Side-chain swaps in a minibinder against a bacterial nucleotidyl transferase domain protein

The target was a bacterial polymerase nucleotidyl transferase domain-containing protein.

Target sequence: MRPSIPFEQRRDDIRVIARRFRVANPRVFGSVLHGEDTDGSDLDLLVDPLPGTTLFDLGGLQGELEELLGVPVDVRTPGGLPPKFRAAVLAEAKPV

Starting binder sequence: MKPEEVIKFMDELLKTDPDVSEAIKAAKEYFKVIDKVTDEKIKKELEEKFEKLSEKVKEKIQQ

Predicted complex (target, then binder):
């Protein structure tokens, strides 16, 4: 299943789930953003950490979104983006 | 991954300077297994390694 399909169907649910974890500003980037996703593509999601965000929040968010959407999800923070791609991803990513 | 393989994965990351993305991959595997493990020794080891990994990357998460 292409990730863009459940992503578009479940946008509101993604926002609700993200609020339960200590993150802000969930955004989409990568192949889903560009309409280039195929079967087996990841949903690439960028979030801002909040004060006190831990690996429990980030891993938990990724796990719950994968279960909700039935596709692989790759949760990233700005600091976790490869340095050479960081500025471009931050500029192009669109709000969920 | 089996629980023992997740422990090994986290041990390897703890020996390095993992980035947040690598740590999230380990956290994903941890959450897949942690509620299914019945051996208390293995469960405690999983929890301890994950706490150490979380502590190791907590400042990087804020960057």
């Amino acid at each position: 299943m292409r990730p863009s399909i459940p992503f578009e169907q479940r946008r509101d649910d993604i926002r609700v789930i993200a609020r339960r974890f200590r993150v802000a500003n969930p955004r989409v980037f990568g192949s889903v953003l560009h309409g280039e996703d195929t079967d087996g593509s990841d949903l690439d999601l960028l979030v801002d950490p909040l004060p006190g965000t831990t690996l429990f929040d980030l891993g938990g968010l990724q796990g719950e979104l994968e279960e909700l959407l039935g596709v692989p999800v790759d949760v990233r923070t700005p600091g976790g983006l490869p340095p050479k791609f960081r500025a471009a991803v931050l500029a192009e990513a669109k709000p969920v | 991954m089996k629980p023992e393989e997740v422990i090994k994965f986290m041990d390897e990351l703890l020996k390095t300077d993992p980035d947040v993305s690598e740590a999230i991959k380990a956290a994903k595997e941890y959450f897949k297994v942690i509620d299914k493990v019945t051996d208390e020794k293995i469960k405690k080891e999983l929890e301890e390694k994950f706490e150490k990994l979380s502590e190791k990357v907590k400042e990087k998460i804020q960057q």

Every structure and every verdict on binding here came from prediction, and none from measurement.

Round 1 made two swaps in the binder, Ile24Thr + Gln62His. Ile24, on helix 2, had rested against the target's Leu58 and Gln62, while the binder's own Gln62, on helix 3, had hydrogen-bonded to the backbone of target Leu50. The pair came out ahead of the starting design in the prediction and became the reference, the design on which further swaps were made and judged. Thr24 kept the same neighbours, and His62 lay against target Thr53 and hydrogen-bonded to its backbone. Threonine may have suited a partly polar site, or the histidine ring may have fitted the target loop better, but the two effects could not be separated.

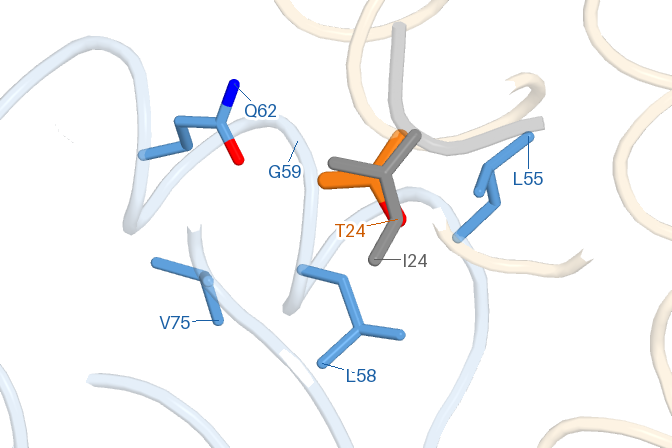
Ile24Thr beside target Leu55, Leu58, Gly59, Gln62 and Val75, with the old side chain in gray, the new one in orange and target residues in blue. Only one of the repeated predictions is pictured each time, with dashes for its possible hydrogen bonds; the text goes by what most predictions agree on, which may be fewer bonds.

Round 2 tried Phe31His on binder helix 2, where the phenyl ring had covered target Phe56, Gly59 and Gly60. The swap was predicted to be beneficial and was carried forward. His31 kept those contacts and added hydrogen bonds to the backbone of Phe56 and Gly60. Elsewhere, binder Val20 reached target Gly80, binder Ser21 hydrogen-bonded to target Asp74, and binder Tyr30 met target Phe56. Glycines leave a helix's backbone exposed, so a flat ring with polar atoms plausibly suited this patch.

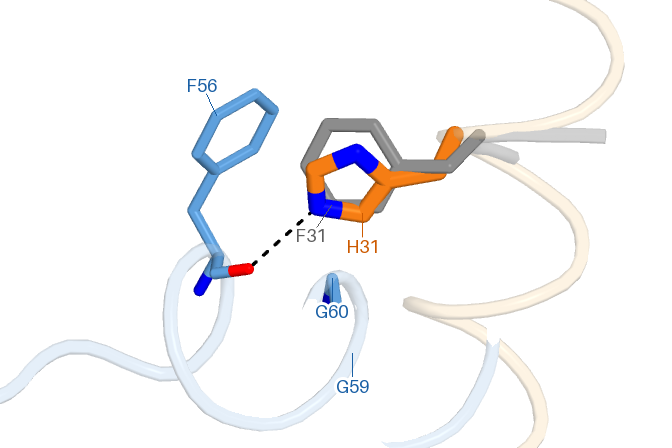
Phe31His beside target Phe56, Gly59 and Gly60.

In round 3, His62Tyr replaced the binder histidine that had touched target Thr53 and bonded to its backbone. The variant came out behind in the prediction, and His62 stayed. The tyrosine leaned on target Pro49 and hydrogen-bonded to the backbone of Leu50, Gly52 and Thr53, while binder Ile61 gained a backbone hydrogen bond with target Thr77. These richer contacts did not explain the loss.

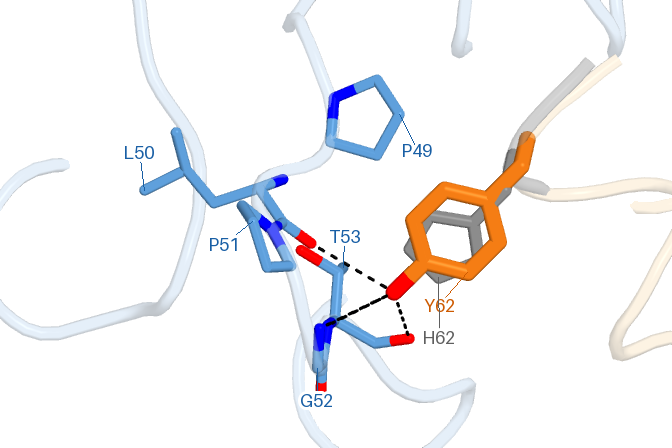
His62Tyr beside the target stretch from Pro49 to Thr53.

Round 4 made Ala23Ser on binder helix 2, where the alanine had sat against target Leu55. This was predicted to be neutral, so the reference kept alanine. Serine touched the same leucine, probably because it was small enough to occupy much the same space.

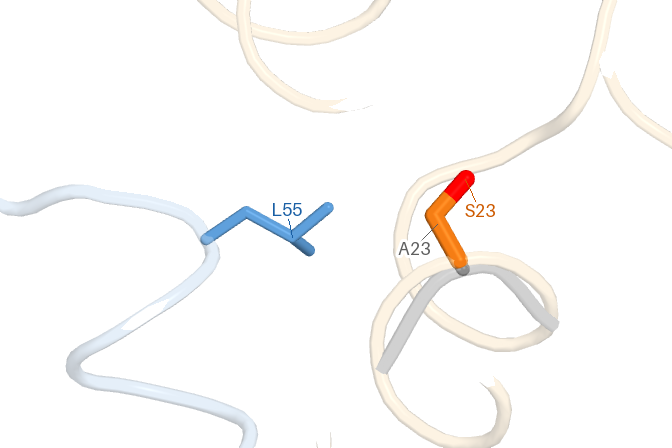
Ala23Ser next to target Leu55.

Round 5 changed the binder's last residue with Gln63Tyr. The glutamine had only grazed target Gly79. In the prediction the variant fell behind the reference, and it was dropped. Tyr63 lay against target Gly79 and Arg86, and nothing in that added contact accounted for the setback.

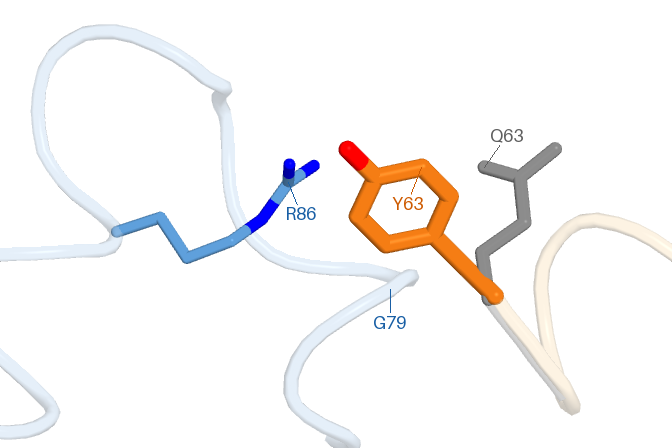
Gln63Tyr with target Gly79 and Arg86.

Lys25Gly, in round 6, removed a side chain on binder helix 2 that had made only glancing contact with target Gln62. The prediction was neutral, and Lys25 remained. Glycine was just as marginal to the interface, which suggested that the lysine contributed little there.

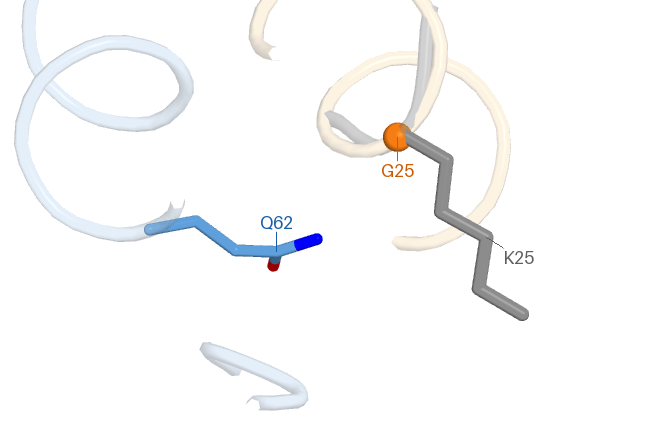
Lys25Gly near target Gln62.

Round 7 tested Ala23Gln, again replacing the binder methyl group that met target Leu55. The swap was predicted to be deleterious and was not kept. Gln23 still touched the leucine, but binder Ser54 lost it, and binder Ser21 lost its hydrogen bond to target Asp74. New contacts appeared, including a salt bridge from binder Asp19 to target Arg76, without making up the difference. The longer side chain probably crowded Leu55 and shifted the fit around it.

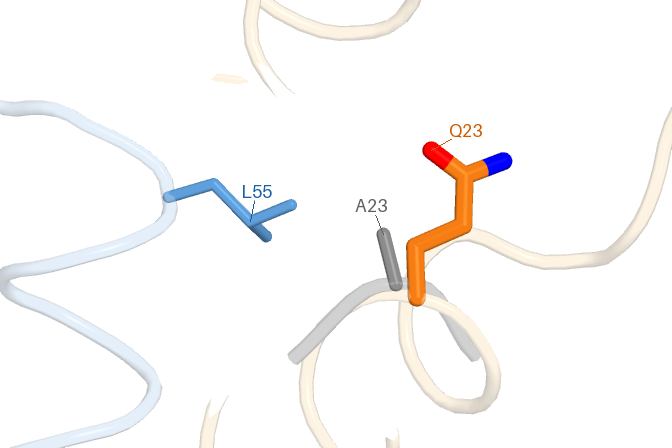
Ala23Gln next to target Leu55.

Round 8 restored two starting residues of the binder with Thr24Ile + His62Gln. Thr24 had touched target Leu58 and Gln62, and His62 had engaged target Thr53. The variant came out level in the prediction, leaving the reference unchanged. Ile24 additionally reached target Val75, and the binder's Gln62 hydrogen-bonded to the backbone of target Leu50 and Thr53. The advantage seen in round 1 thus seemed to matter less once the binder carried His31.

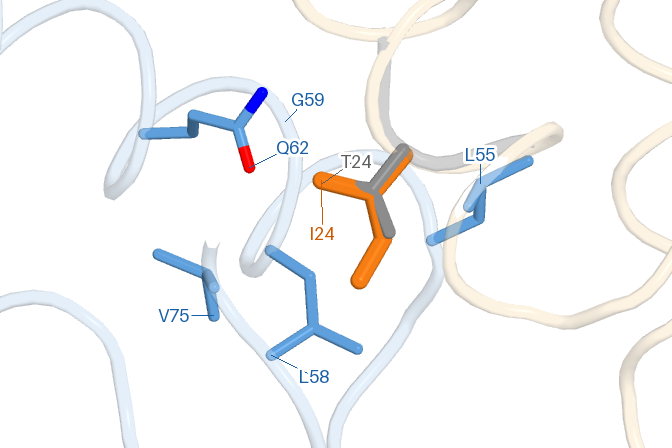
Thr24Ile among target Leu55, Leu58, Gly59, Gln62 and Val75.

Round 9 combined Thr24Ile + His31Lys on binder helix 2. The threonine had adjoined target Leu58 and Gln62, and the histidine had covered target Phe56, Gly59 and Gly60 while bonding to the backbone there. Together the swaps were predicted to be neutral, and neither was adopted. Ile24 again reached target Val75, Lys31 lay along target Phe56 and Gly60 without the hydrogen bonds, and binder Lys28 met target Gly59. Those bonds were apparently dispensable in this combination, although opposing effects could have cancelled.

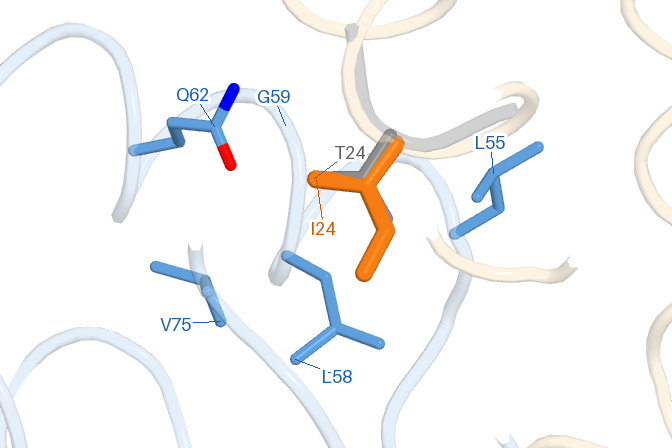
Thr24Ile with target Leu55, Leu58, Gly59, Gln62 and Val75.

In round 10, Lys28Ala shortened a residue on binder helix 2 that had contacted target Gly63 and formed a salt bridge with target Glu66. The design came out ahead in the prediction and became the new reference. Ala28 settled against target Gln62, and binder His31 now lay over target Gly60, Gly63 and Glu64. Binder Lys32 gained contact with Gly63 and, in this design, provided a salt bridge to Glu66. The contacts that binder Val20, Ser21 and Tyr30 had gained in round 2 disappeared, and binder Glu29 came close to the like-charged target Glu66. A small side chain may have let the helices seat against each other well enough to outweigh those costs.

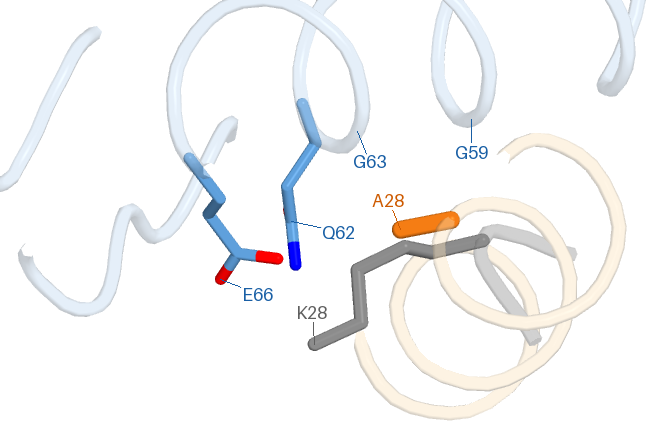
Lys28Ala facing target Gly59, Gln62, Gly63 and Glu66.

Round 11 made Ala27Gly, removing a methyl group on binder helix 2 that had rested on target Leu55. The variant finished neither ahead nor behind in the prediction, and Ala27 was retained. Gly27 only brushed target Gly59, and binder Ile61 lost contact with Leu55. The methyl group therefore appeared not to be essential.

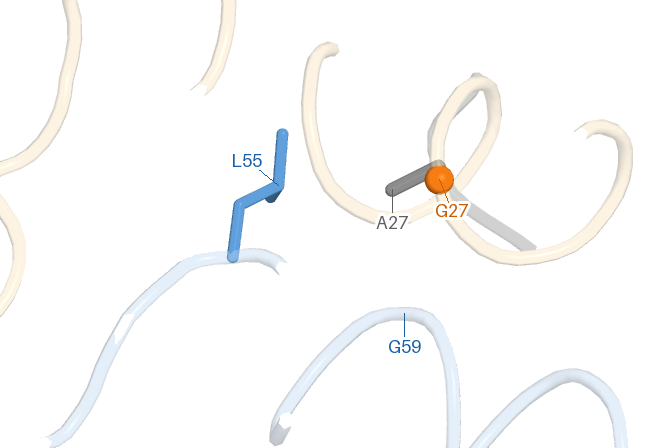
Ala27Gly near target Leu55 and Gly59.

Round 12 paired His31Gln + Lys36Asn on binder helix 2. His31 had covered target Gly60, Gly63 and Glu64, whereas Lys36 had scarcely reached target Glu67. The pair was predicted to be deleterious and was set aside. Gln31 touched target Phe56 and Gly60 and bonded to the Phe56 backbone, Asn36 had no lasting partner, and binder Ala28 met target Gly59. Losing the ring over Gly63 and Glu64 was a plausible cause, but neither swap was tested alone.

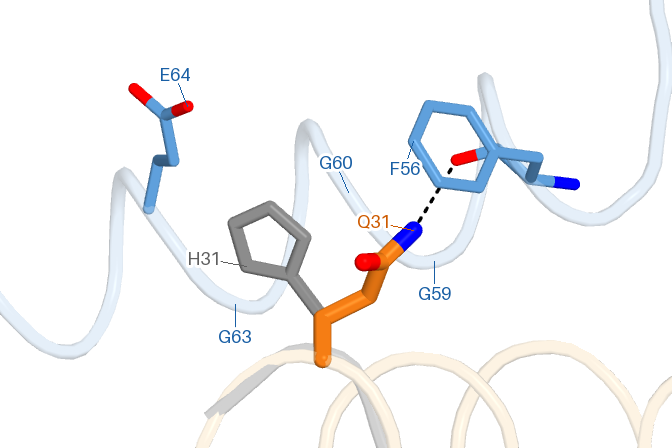
His31Gln facing target Phe56, Gly59, Gly60, Gly63 and Glu64.

Round 13 brought Thr24Ile + Phe50Tyr. Binder Thr24 had met target Leu58 and Gln62, and Phe50, on binder helix 3, had pressed against target Leu55 and Phe56. This combination came out behind in the prediction, so the reference stood. Ile24 added target Val75, while Tyr50 kept the ring's contacts and hydrogen-bonded to the Phe56 backbone. Placing a hydroxyl in a hydrophobic patch may have cost more than the bond returned. The blame remained uncertain, however, since the neutral pairs containing Ile24 had been tested before Lys28Ala.

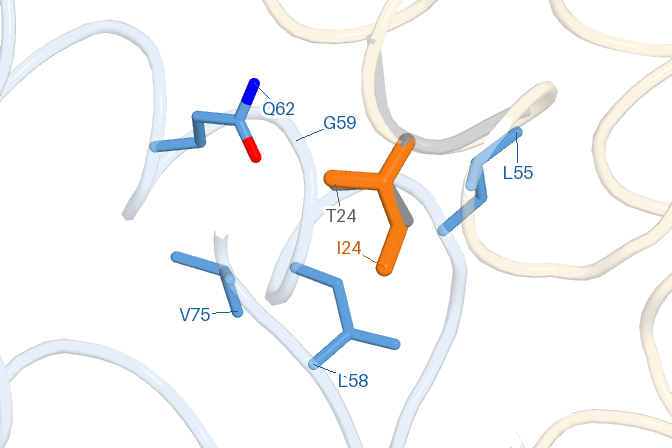
Thr24Ile alongside target Leu55, Leu58, Gly59, Gln62 and Val75.

Round 14 introduced Lys32His + Ile61Gln. On binder helix 2, Lys32 had touched target Gly63, Glu66 and Glu67, with a salt bridge to Glu66. On helix 3, Ile61 had nestled among target Thr53, Thr54, Leu55 and Leu58. The pair was predicted to be strongly deleterious and was discarded. His32 traded the salt bridge for hydrogen bonds to Glu66 and Glu67. Gln61 touched Thr54 and bonded to the backbone of Thr53 and Leu55, but gave up the hydrophobic contact with the leucines. Either loss, or both, could have driven the result.

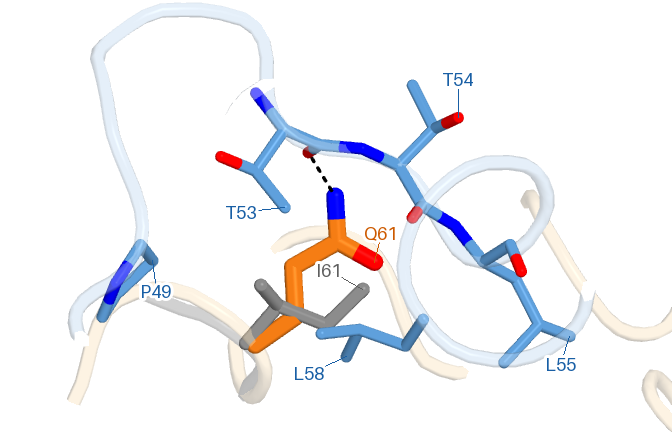
Ile61Gln among target Pro49, Thr53, Thr54, Leu55 and Leu58.

In round 15, Ala27Leu enlarged a binder residue that had sat against target Leu55. The variant came out far behind in the prediction and was not kept. Leu27 still touched the target leucine, but binder Phe50 no longer did. Although a hydrophobic side chain matched the chemistry here, its bulk probably disturbed an already snug fit.

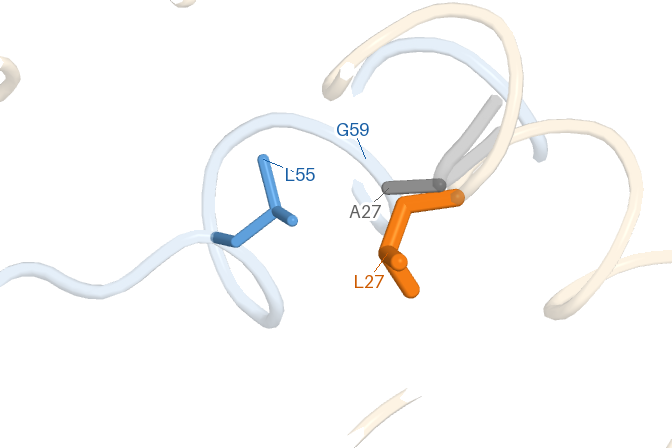
Ala27Leu near target Leu55 and Gly59.

Round 16 tried Ala27Asn at the same binder site beside target Leu55. The prediction was strongly deleterious, and alanine stayed. Asn27 contacted target Leu55 and Gly59 and hydrogen-bonded to the Leu55 backbone. With glycine tolerated and both leucine and asparagine heavily penalized, size looked a likelier constraint than polarity.

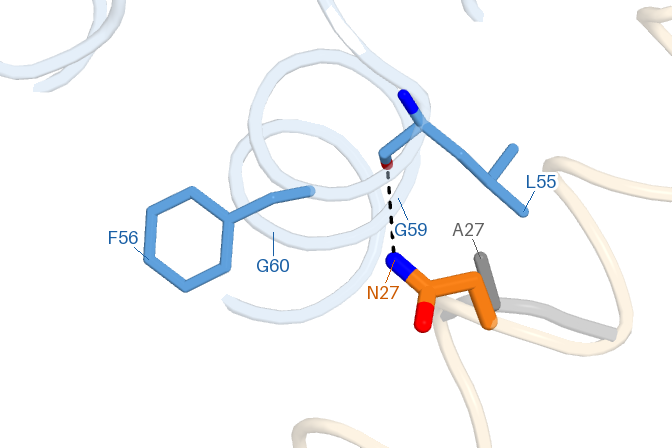
Ala27Asn with target Leu55, Phe56, Gly59 and Gly60.

Round 17 made Lys36Arg on binder helix 2, where the lysine had just skimmed target Glu67. It was predicted to be neutral, and the reference did not change. Arginine made the same faint contact, as might be expected when charge is conserved at the rim of an interface.

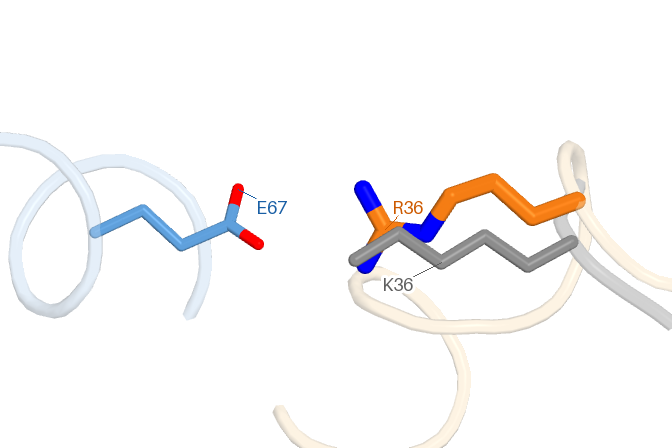
Lys36Arg near target Glu67.

Round 18 combined Ala27Arg + Glu29Pro on binder helix 2. Ala27 had touched target Leu55, and Glu29 had sat near the negative charge of target Glu66. The prediction put this variant far behind, and it was dropped. No reliable bound arrangement emerged, so there were no new contacts to read. Arginine probably overfilled the site, and proline, lacking a backbone amide hydrogen, may have disrupted the helix, but their shares were unknown.

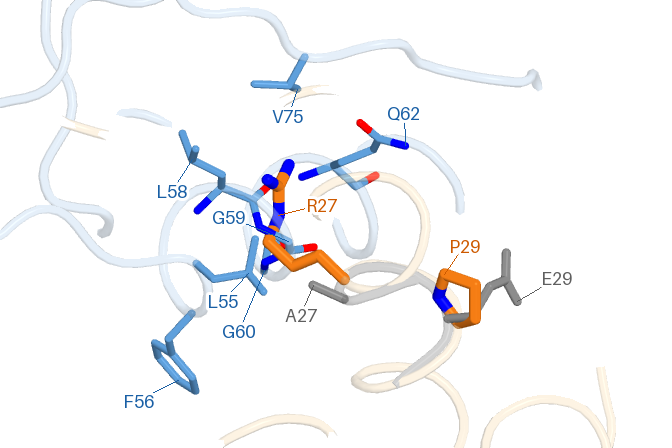
Ala27Arg + Glu29Pro laid onto the earlier design's pose, with target Leu55, Phe56, Leu58, Gly59, Gly60, Gln62 and Val75.

In round 19, Ala23Phe put a ring where the binder's alanine had met target Leu55. The swap was predicted to be strongly deleterious and was not adopted. Phe23 touched the leucine and binder Ala28 reached target Gly59, but binder Ser54 lost Leu55 and binder Ser21 lost its hydrogen bond to target Arg76. The trend from serine through glutamine to phenylalanine suggested that crowding grew with side-chain size.

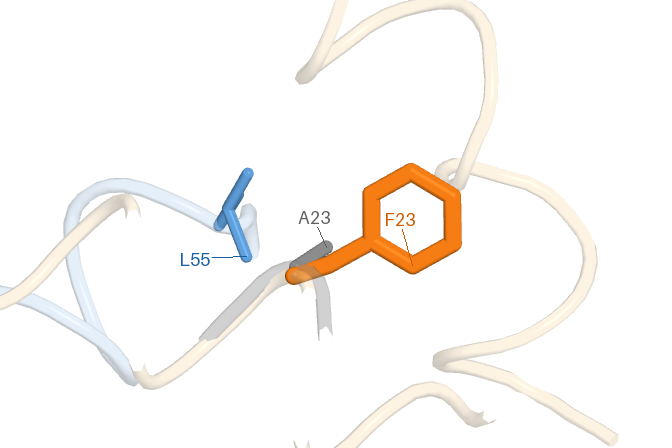
Ala23Phe next to target Leu55.

The best design overall was the reference set in round 10, carrying Ile24Thr + Lys28Ala + Phe31His + Gln62His. It came out far ahead of the starting design in the prediction, and its interface was modelled with confidence.

Final binder sequence: MKPEEVIKFMDELLKTDPDVSEATKAAAEYHKVIDKVTDEKIKKELEEKFEKLSEKVKEKIHQ

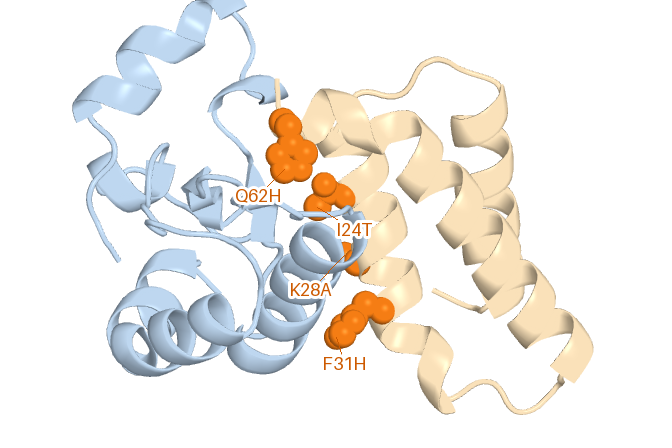
The whole final complex, with the target in pale blue, the binder in pale orange and the side chains that differ from the start as orange spheres.

The predictions favored a binder that enclosed target Leu55 without crowding it. Binder Ala23 and Ala27 lined the site from helix 2, and Phe50, Leu53, Ser54, Val57 and Ile61 did so from helix 3. Positions 23 and 27 needed small side chains, with serine tolerated at the first and glycine at the second. Hydrophobic residues looked safest at binder positions 50 and 61, though their polar replacements were tested only in pairs.

Along the target helix from Gly59 to Glu67, the predictions favored alanine over lysine at binder position 28 and histidine over phenylalanine at 31, with binder Lys32 paired to target Glu66. At the edges, binder Ser21 bonded to target Arg76, and histidine was preferred to tyrosine at binder position 62. The case for binder Thr24 and His62 over the starting residues depended on context, and positions 25 and 36 tolerated the single swaps tried. The changes to avoid were added bulk at binder positions 23 and 27, tyrosine at 62 or 63, and probably proline within helix 2. Extra hydrogen bonds alone were a poor guide, since several variants gained them and still came out behind in the prediction.